Scientist: The target is a bacterial antibiotic biosynthesis monooxygenase.

Target sequence: MIVVAKLKAQEEKAANLEAELRDMVEKVASEDGTIAYTLHKSSNDPTLFMFYEKYRDAEALTHHSSTPYFKALFGAIKPLLAAPAEIEMYEELAALNK

Starting nanobody, numbered sequentially along the chain: QVQLQESGGGLVQAGGSLRLSCTTSGFNFRVFLSSWFRQAPGEEREFVGAIIVGSGKLDYADSVKGRFTISRDNAKNTFYLQMNSLKTEDTAVYYCARVIRERGGEFQPVWGQGTQVTVSS

In silico complex, binder last:
Amino acid sequence: MIVVAKLKAQEEKAANLEAELRDMVEKVASEDGTIAYTLHKSSNDPTLFMFYEKYRDAEALTHHSSTPYFKALFGAIKPLLAAPAEIEMYEELAALNK
Amino acid sequence: QVQLQESGGGLVQAGGSLRLSCTTSGFNFRVFLSSWFRQAPGEEREFVGAIIVGSGKLDYADSVKGRFTISRDNAKNTFYLQMNSLKTEDTAVYYCARVIRERGGEFQPVWGQGTQVTVSS
Repeated sequence: MIVVAKLKAQEEKAANLEAELRDMVEKVASEDGTIAYTLHKSSNDPTLFMFYEKYRDAEALTHHSSTPYFKALFGAIKPLLAAPAEIEMYEELAALNK
Repeated sequence: QVQLQESGGGLVQAGGSLRLSCTTSGFNFRVFLSSWFRQAPGEEREFVGAIIVGSGKLDYADSVKGRFTISRDNAKNTFYLQMNSLKTEDTAVYYCARVIRERGGEFQPVWGQGTQVTVSS
């Protein structure tokens, strides 16, 4: 199961947002069902960030969304965002396996 | 406030069938995932199956594949667990859960209170 989350910082708050998002990546490391959790920064817009997230199954996504540190993350980043987070789920259709 | 309520539990003989219902109340939310879990006494809560709301893709635990079926009725804000060929090891409290997003962008789980299913030999 794939989730893509796009996060845009307020002007002057990109460094604070990045710090919170990097901390989240470290906390997710203990989740056995979270296969990938990759933080990206836009090469053209220094205030724009993106998570690529891969979960083994529906149980894994439910677990991740239930954690206290996930809930705390939203509280911490909400005042740093320029707009509501854009979050969408995807089905993986094809991938390169090299 | 988004709330879930299970119904349809009860006592059934092994080999029998039950249909559980999970009804969602509330406003201003989008559903991404609808799931069933179960918990037997002294056991950890266990995944049973799920439907991804957008695609309709189904996922089941190996222990229930071919016996349990998830379906939905969007007009009633309800999704179902049809349980066939029931075994005594299916005895548990069954919980529905949904992963939702309310206005404001937060992913969050919502859980029902549970319904008892008892399968007698």

All structures, and all gains, losses or ties in binding, are computed rather than measured.

Round 1 makes I52F, V99Y and P109L. Binder Ile52 rests on target Met1, Val99 grazes target Thr62 and Ser65, and Pro109 lies against target Ser65 and Ser66. Would this variant improve our hit?

Colleague: No, it's predicted to be a lateral move, so the starting design remains the baseline. The variant's pose is too uncertain to interpret.

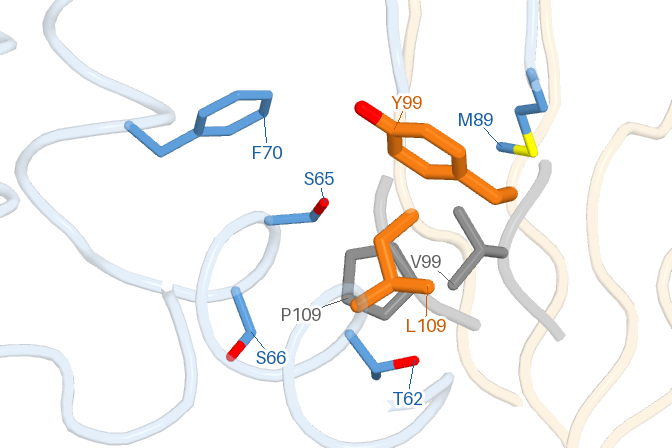
V99Y and P109L near target Thr62, Ser65 and Ser66, with old side chains gray, new ones orange and target residues blue. Here and below, any dashes link polar atoms that lie close in one sampled model; the text follows the consensus of the predictions, so the two can differ.

Scientist: Round 2 makes L33I, D59K and F107V. Leu33 contacts target Met1, Ala58 and Leu61, Asp59 sits near the target's similarly charged Asp57, and Phe107 meets target Phe70 and Ile87. Is this predicted to bind better?

Colleague: No, predicted worse. There is no reliable pose, but altered hydrophobic packing may outweigh any relief of charge repulsion.

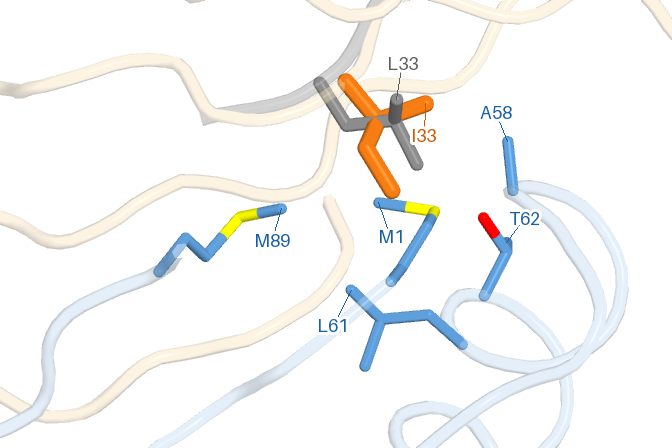
L33I near target Met1, Ala58 and Leu61.

Scientist: Round 3 makes R103D and G104S in CDR3, where neither residue has a lasting target contact. Would that hurt the grip?

Colleague: No, it's predicted to improve it, and this becomes the baseline. Both new residues brush target Pro84, and Ser104 also grazes target Lys78. A less positive loop may suit that lysine, though such faint contacts explain little.

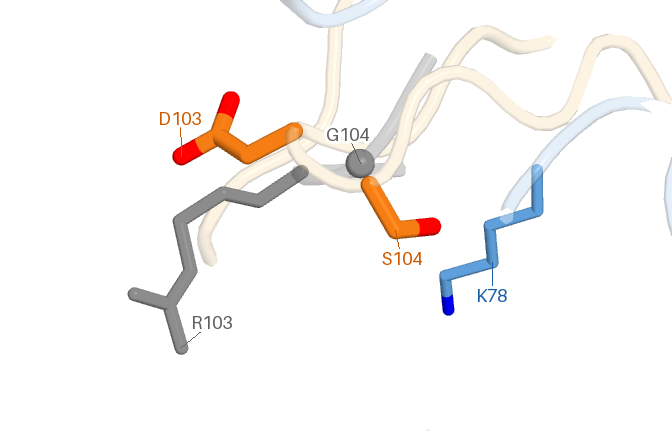
R103D and G104S near target Lys78.

Scientist: Round 4 combines L33I, at the target's Met1 patch, with S35K and G105P. Ser35 skims target Ala58 and Thr62, while Gly105 skims target Phe74, Pro84, Ala85 and Ile87. What's your verdict?

Colleague: Unfavourable; predicted binding falls sharply. With no dependable pose, I can only suggest that lysine crowds the interface or proline distorts the loop.

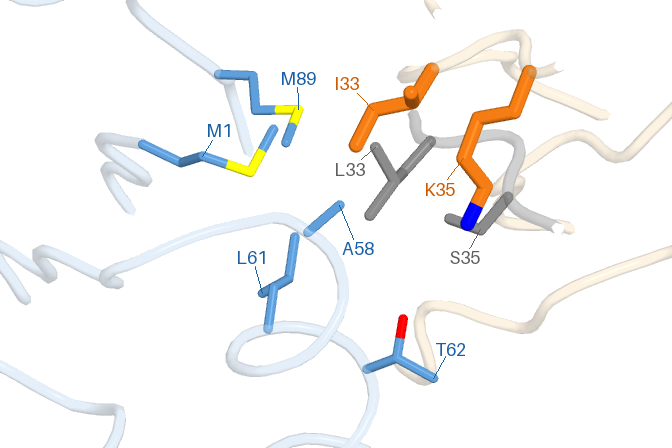
L33I and S35K near target Met1, Ala58 and Thr62.

Scientist: Round 5 makes R30E, S55I and D59K. Arg30 forms a salt bridge with target Glu88, while Ser55 and Asp59 graze target Glu91 and Asp57, respectively. Would switching improve our hit?

Colleague: No, it's a predicted setback. The pose is unresolved, but glutamate at 30 would plausibly turn attraction to target Glu88 into repulsion.

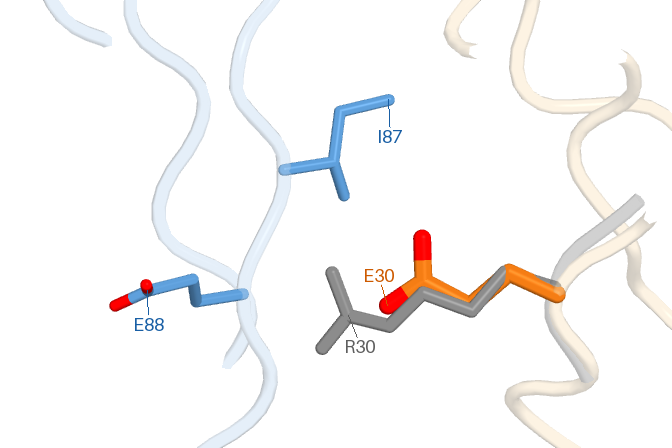
R30E near target Ile87 and Glu88.

Scientist: Round 6 makes F32L and P109A. Phe32 in CDR1 covers target Ile87, Glu88 and Met89, and Pro109 in CDR3 meets the target's helical Ser65 and Ser66. Is this predicted to be the better binder?

Colleague: Yes, far better, and both changes carry forward. Leu32 keeps only the Met89 contact. Ala109 stays against both serines and adds a backbone-to-backbone hydrogen bond with target Ser65. Binder Arg101 gains a salt bridge to target Glu88, and Trp111 a hydrogen bond to target Ser66. Alanine has the backbone NH that proline lacks, which may help, though F32L could share the credit.

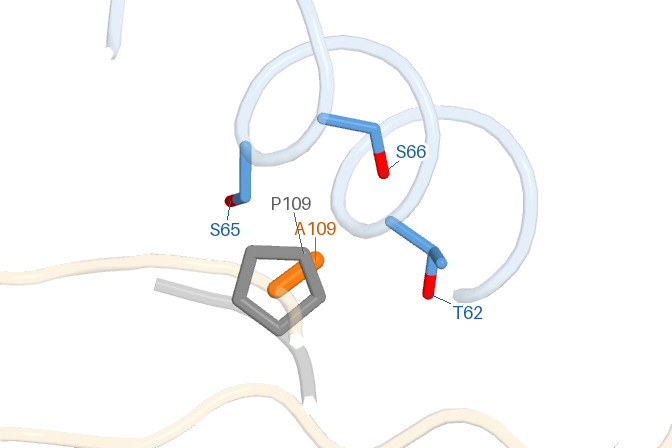
P109A near target Thr62, Ser65 and Ser66.

Scientist: Round 7 makes L32R, D59N and A109S. Leu32 touches target Met89, Asp59 grazes target Asp57, and Ala109 holds the target's serine pair. Would the grip suffer?

Colleague: Yes, predicted binding weakens greatly. Arg32 pairs with target Glu88, Asn59 makes no steady contact, and Ser109 bonds to target Thr62's backbone instead of Ser65's. Binder Arg101 loses its salt bridge, and Phe107 leaves target Leu61 and Phe70, suggesting that the new bonds come with a displaced CDR3.

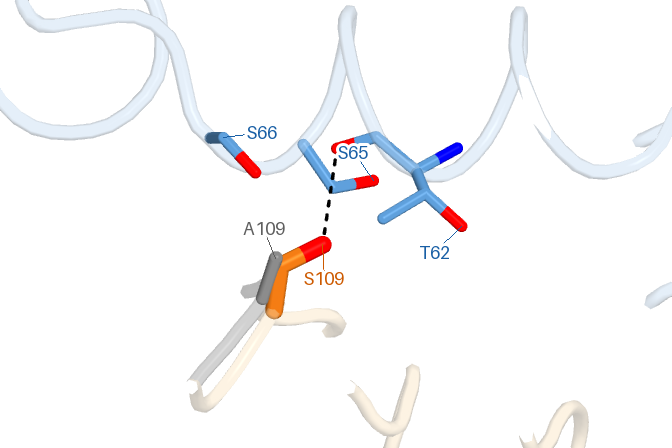
A109S near target Thr62, Ser65 and Ser66.

Scientist: Round 8 makes S104I and A109T. Ser104 brushes target Pro84 and Ala85, and Ala109 has its backbone bond to target Ser65. How do you judge it?

Colleague: Unfavourable; computed binding drops steeply. Ile104 grazes target Lys78 and Pro84, while Thr109 keeps the bond and adds one to target Thr62. These contacts don't explain the loss.

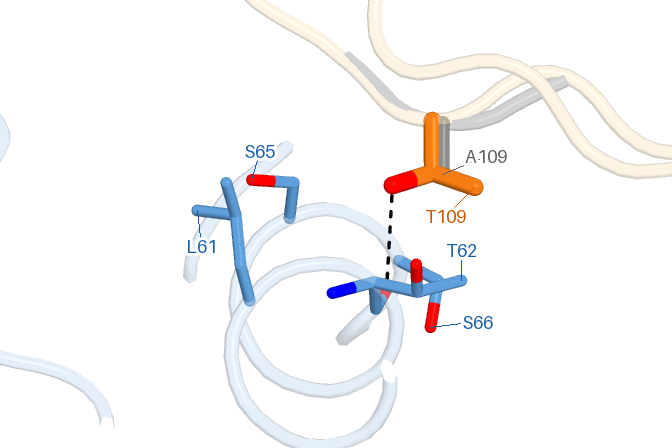
A109T near target Thr62, Ser65 and Ser66.

Scientist: Round 9 makes R101K and A109L. Arg101 bonds to target Ile87's backbone and pairs with Glu88, and Ala109 sits on the target serines. Would this improve on the baseline?

Colleague: No, it's a large predicted setback. Lys101 loses both interactions. Leu109 reaches target Thr62 but loses the backbone bond, and binder Leu33, Phe37 and Trp111 each lose a contact. Bulk at 109 may push the binder off the helix.

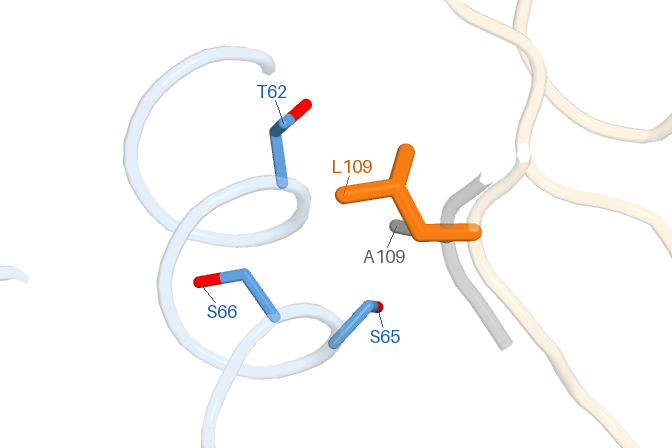
A109L near target Thr62, Ser65 and Ser66.

Scientist: Round 10 makes V31I, V53S and R101L. Neither valine steadily touches the target, while Arg101 engages target Ile87 and Glu88. Is better binding predicted?

Colleague: Yes, predicted better, and all three join the baseline. Leu101 trades the polar bonds for packing against target Ile87, while Ile31 and Ser53 stay clear. A hydrophobic match may serve better than an exposed salt bridge, but leucine's contribution isn't isolated.

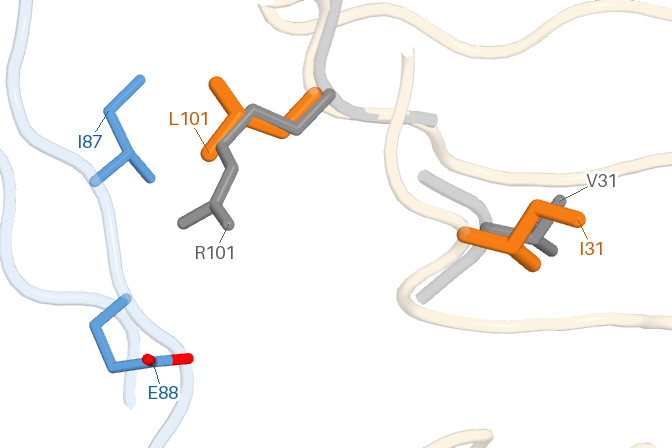
R101L and V31I, with target Ile87 and Glu88.

Scientist: Round 11 makes L32E and I52L. Leu32 now only grazes target Met89, and Ile52 in CDR2 contacts target Met1 and Met89. Would this loosen the grip?

Colleague: No, binding is expected to hold steady, so the baseline stays. Glu32 lies against target Met89, Leu52 keeps only Met1, and binder Arg30 gains a bond to target Ile87's backbone. Small gains and losses may cancel.

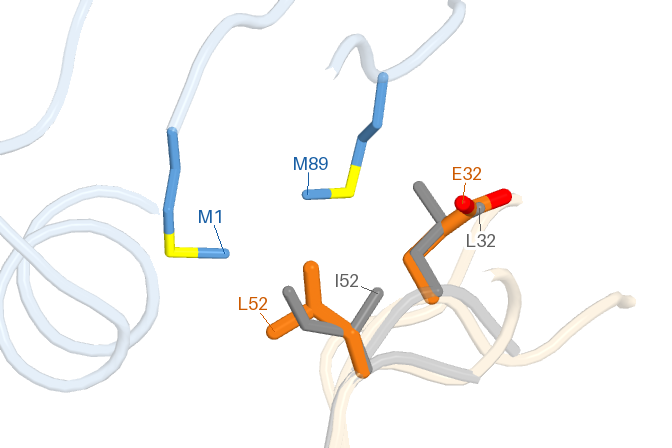
I52L and L32E near target Met1 and Met89.

Scientist: Round 12 makes L33F, E106W and A109W. Leu33 nestles among target Met1, Ala58 and Leu61, Glu106 meets target Phe74, and Ala109 bonds to target Ser65. Your verdict?

Colleague: Unfavourable; predicted binding goes far down. Phe33 exchanges target Leu61 for Met89, and Trp106 extends to target Gly75 and Lys78. Trp109 still bonds to Ser65, but no longer backbone to backbone, and binder Trp111 loses its hydrogen bond. The larger rings may prevent close seating.

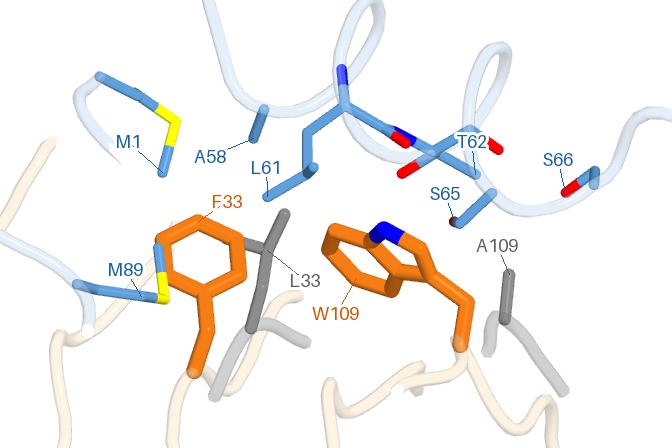
L33F and A109W near target Met1, Leu61, Ser65 and Met89.

Scientist: Round 13 makes D103L and Q108T. Asp103 lightly touches target Pro84, and Gln108 target Ser65. Would adopting these improve our hit?

Colleague: No, the prediction is a sideways step, and neither is kept. Leu103 still brushes Pro84, and Thr108 skims target Ser65, Phe70 and Lys71. Binder Phe107 reaches target Val3 and Ala109 gains a backbone bond to Lys71, without evident benefit. Both changed positions seem peripheral.

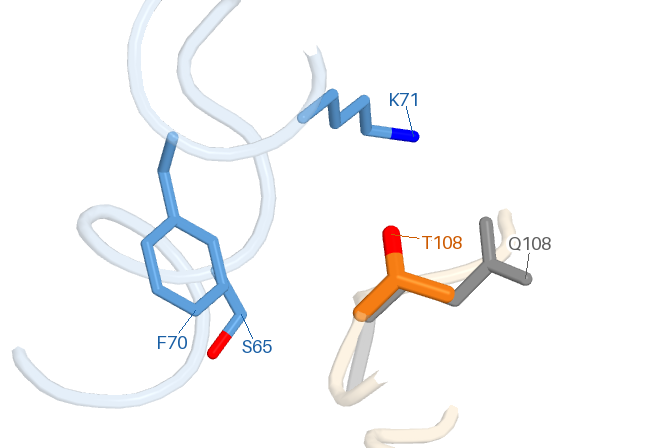
Q108T near target Ser65, Phe70 and Lys71.

Scientist: Round 14 makes S104R and F107Y. Ser104 skims target Pro84 and Ala85, and Phe107 sits among target Leu61, Phe70 and Ile87. Is this predicted to bind better?

Colleague: No, predicted worse. Arg104 presses against the target's likewise positive Lys78, and Tyr107 swaps target Leu61 for Phe74. Repulsion, a hydroxyl in a hydrophobic patch, or both could be responsible.

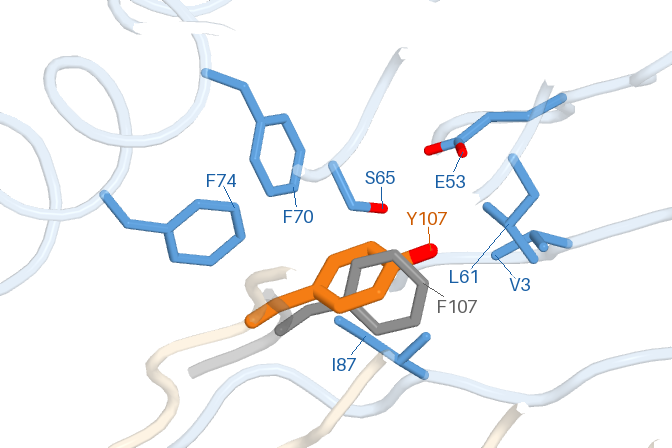
F107Y near target Leu61, Phe70, Phe74 and Ile87.

Scientist: Round 15 pairs L33F with S104I. Leu33 contacts target Met1, Ala58 and Leu61, and Ser104 borders target Pro84 and Ala85. Would that hurt the grip?

Colleague: Yes, modelled binding weakens. Phe33 adds target Thr62 and Met89, but binder Ile52 loses target Met1, perhaps crowded out by the ring. Ile104 makes only glancing contacts, though it could contribute too.

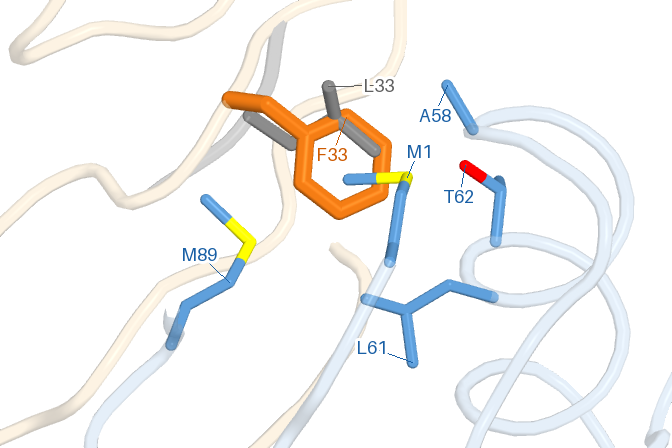
L33F near target Met1, Ala58, Leu61, Thr62 and Met89.

Scientist: Round 16 makes A50L and F107V. Ala50 just reaches target Ala58, and Phe107 spans target Leu61, Phe70 and Ile87. What verdict would you give?

Colleague: Unfavourable; computed binding falls a long way. Leu50 presses on Ala58 and binder Ala109 gains target Thr62, but Val107 misses Leu61. Binder Arg30 loses its salt bridge, and Phe47 and Ile52 each lose a contact. Adding bulk in one place and removing it in another may tilt the binder.

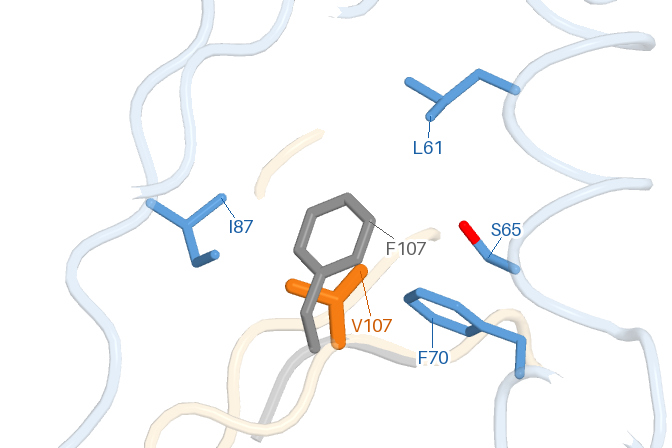
F107V near target Leu61, Phe70 and Ile87.

Scientist: Round 17 makes I31V and I52V. Ile31 has no stable contact, and Ile52 rests on target Met1 and Met89. Would this swap improve our hit?

Colleague: No, it's a predicted tie, and the baseline stands. Val31 stays clear and Val52 only brushes the methionines, suggesting that close packing at 52 isn't essential.

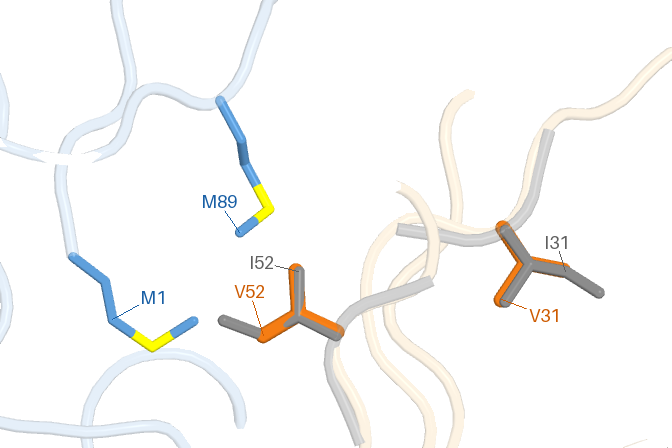
I52V and I31V, with target Met1 and Met89.

Scientist: Round 18 makes I52T, E106Y and A109Y. Ile52 meets those methionines, Glu106 target Phe74, and Ala109 the target serines. Is this the better binder by prediction?

Colleague: No, far worse. Thr52 only grazes target Met1, Tyr106 keeps Phe74, and Tyr109 adds target Thr62 but loses the backbone bond. Binder Leu33, Phe107 and Trp111 also shed contacts, again suggesting too much bulk at 109.

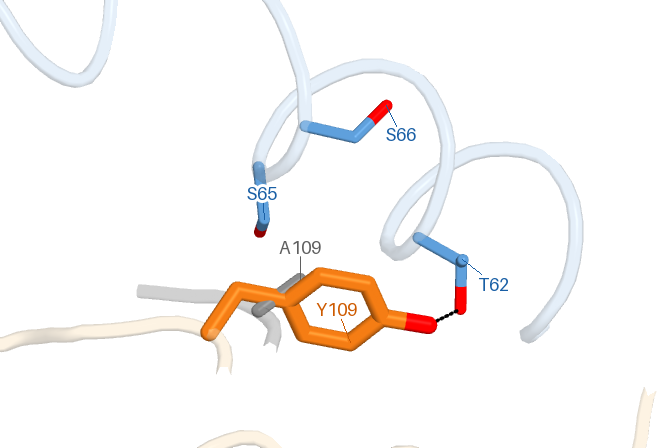
A109Y near target Thr62, Ser65 and Ser66.

Scientist: Round 19 makes L33M and A109S. Leu33 touches target Met1, Ala58 and Leu61, and Ala109 target Ser65 and Ser66. Would the grip suffer?

Colleague: Yes, binding is predicted to weaken. Both keep their partners, Ser109 adds hydrogen bonds to target Thr62 and Ser65, and binder Phe107 reaches Ser65, while Ile52 loses target Met1. The new bonds may not repay stripping water from the hydroxyl, though the methionine could also be costly.

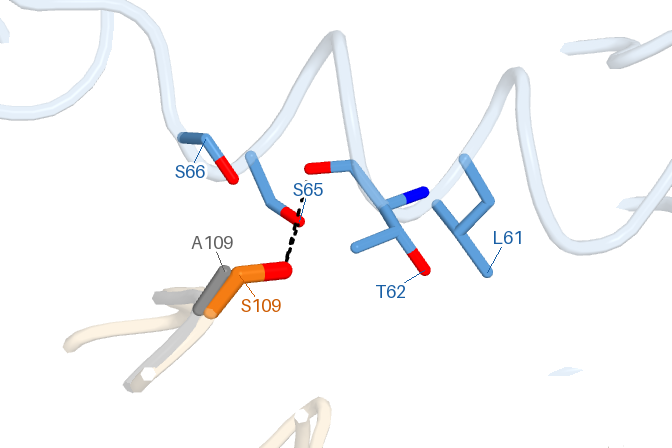
A109S near target Leu61, Thr62, Ser65 and Ser66.

Scientist: Which design comes out best overall?

Colleague: The one from round 10, carrying V31I, F32L, V53S, R101L, R103D, G104S and P109A. It is predicted to bind far better than the start, with a confidently modelled interface.

Final sequence: QVQLQESGGGLVQAGGSLRLSCTTSGFNFRILLSSWFRQAPGEEREFVGAIISGSGKLDYADSVKGRFTISRDNAKNTFYLQMNSLKTEDTAVYYCARVILEDSGEFQAVWGQGTQVTVSS

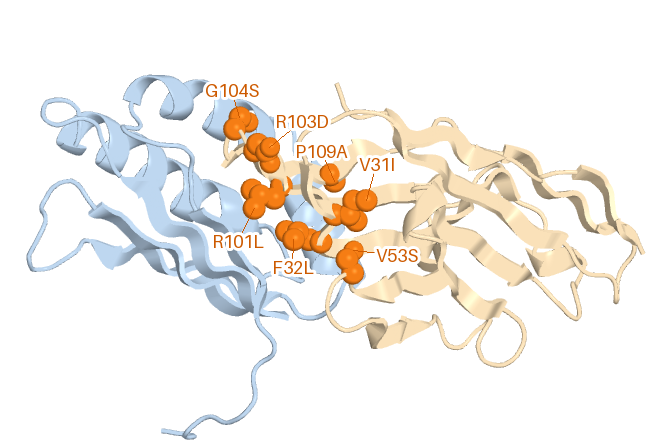
The whole final complex, with the target pale blue, the binder pale orange and side chains that differ from the start as orange spheres.

Scientist: So what does this target want from a binder?

Colleague: The predictions favour well-fitted hydrophobic side chains: Leu33 on target Met1, Ala58 and Leu61, Phe107 on target Leu61, Phe70 and Ile87, and Leu101 on target Ile87. They favour a small alanine at 109, its backbone bonded to target Ser65, with framework Phe37, Phe47 and Trp111 along the target's Ala58 to Ser66 stretch. Binder Arg30 and Lys57 supply positive partners for target Glu88 and Glu91, while binder positions 31, 52 and 108 appear more forgiving.

They disfavour anything larger than alanine at 109, reshaping Leu33 or Phe107, and placing like charges beside target Glu88 or Lys78. Because the changes come in groups, these preferences are inferences, but added contacts repeatedly fail to raise predicted binding when existing ones are disturbed.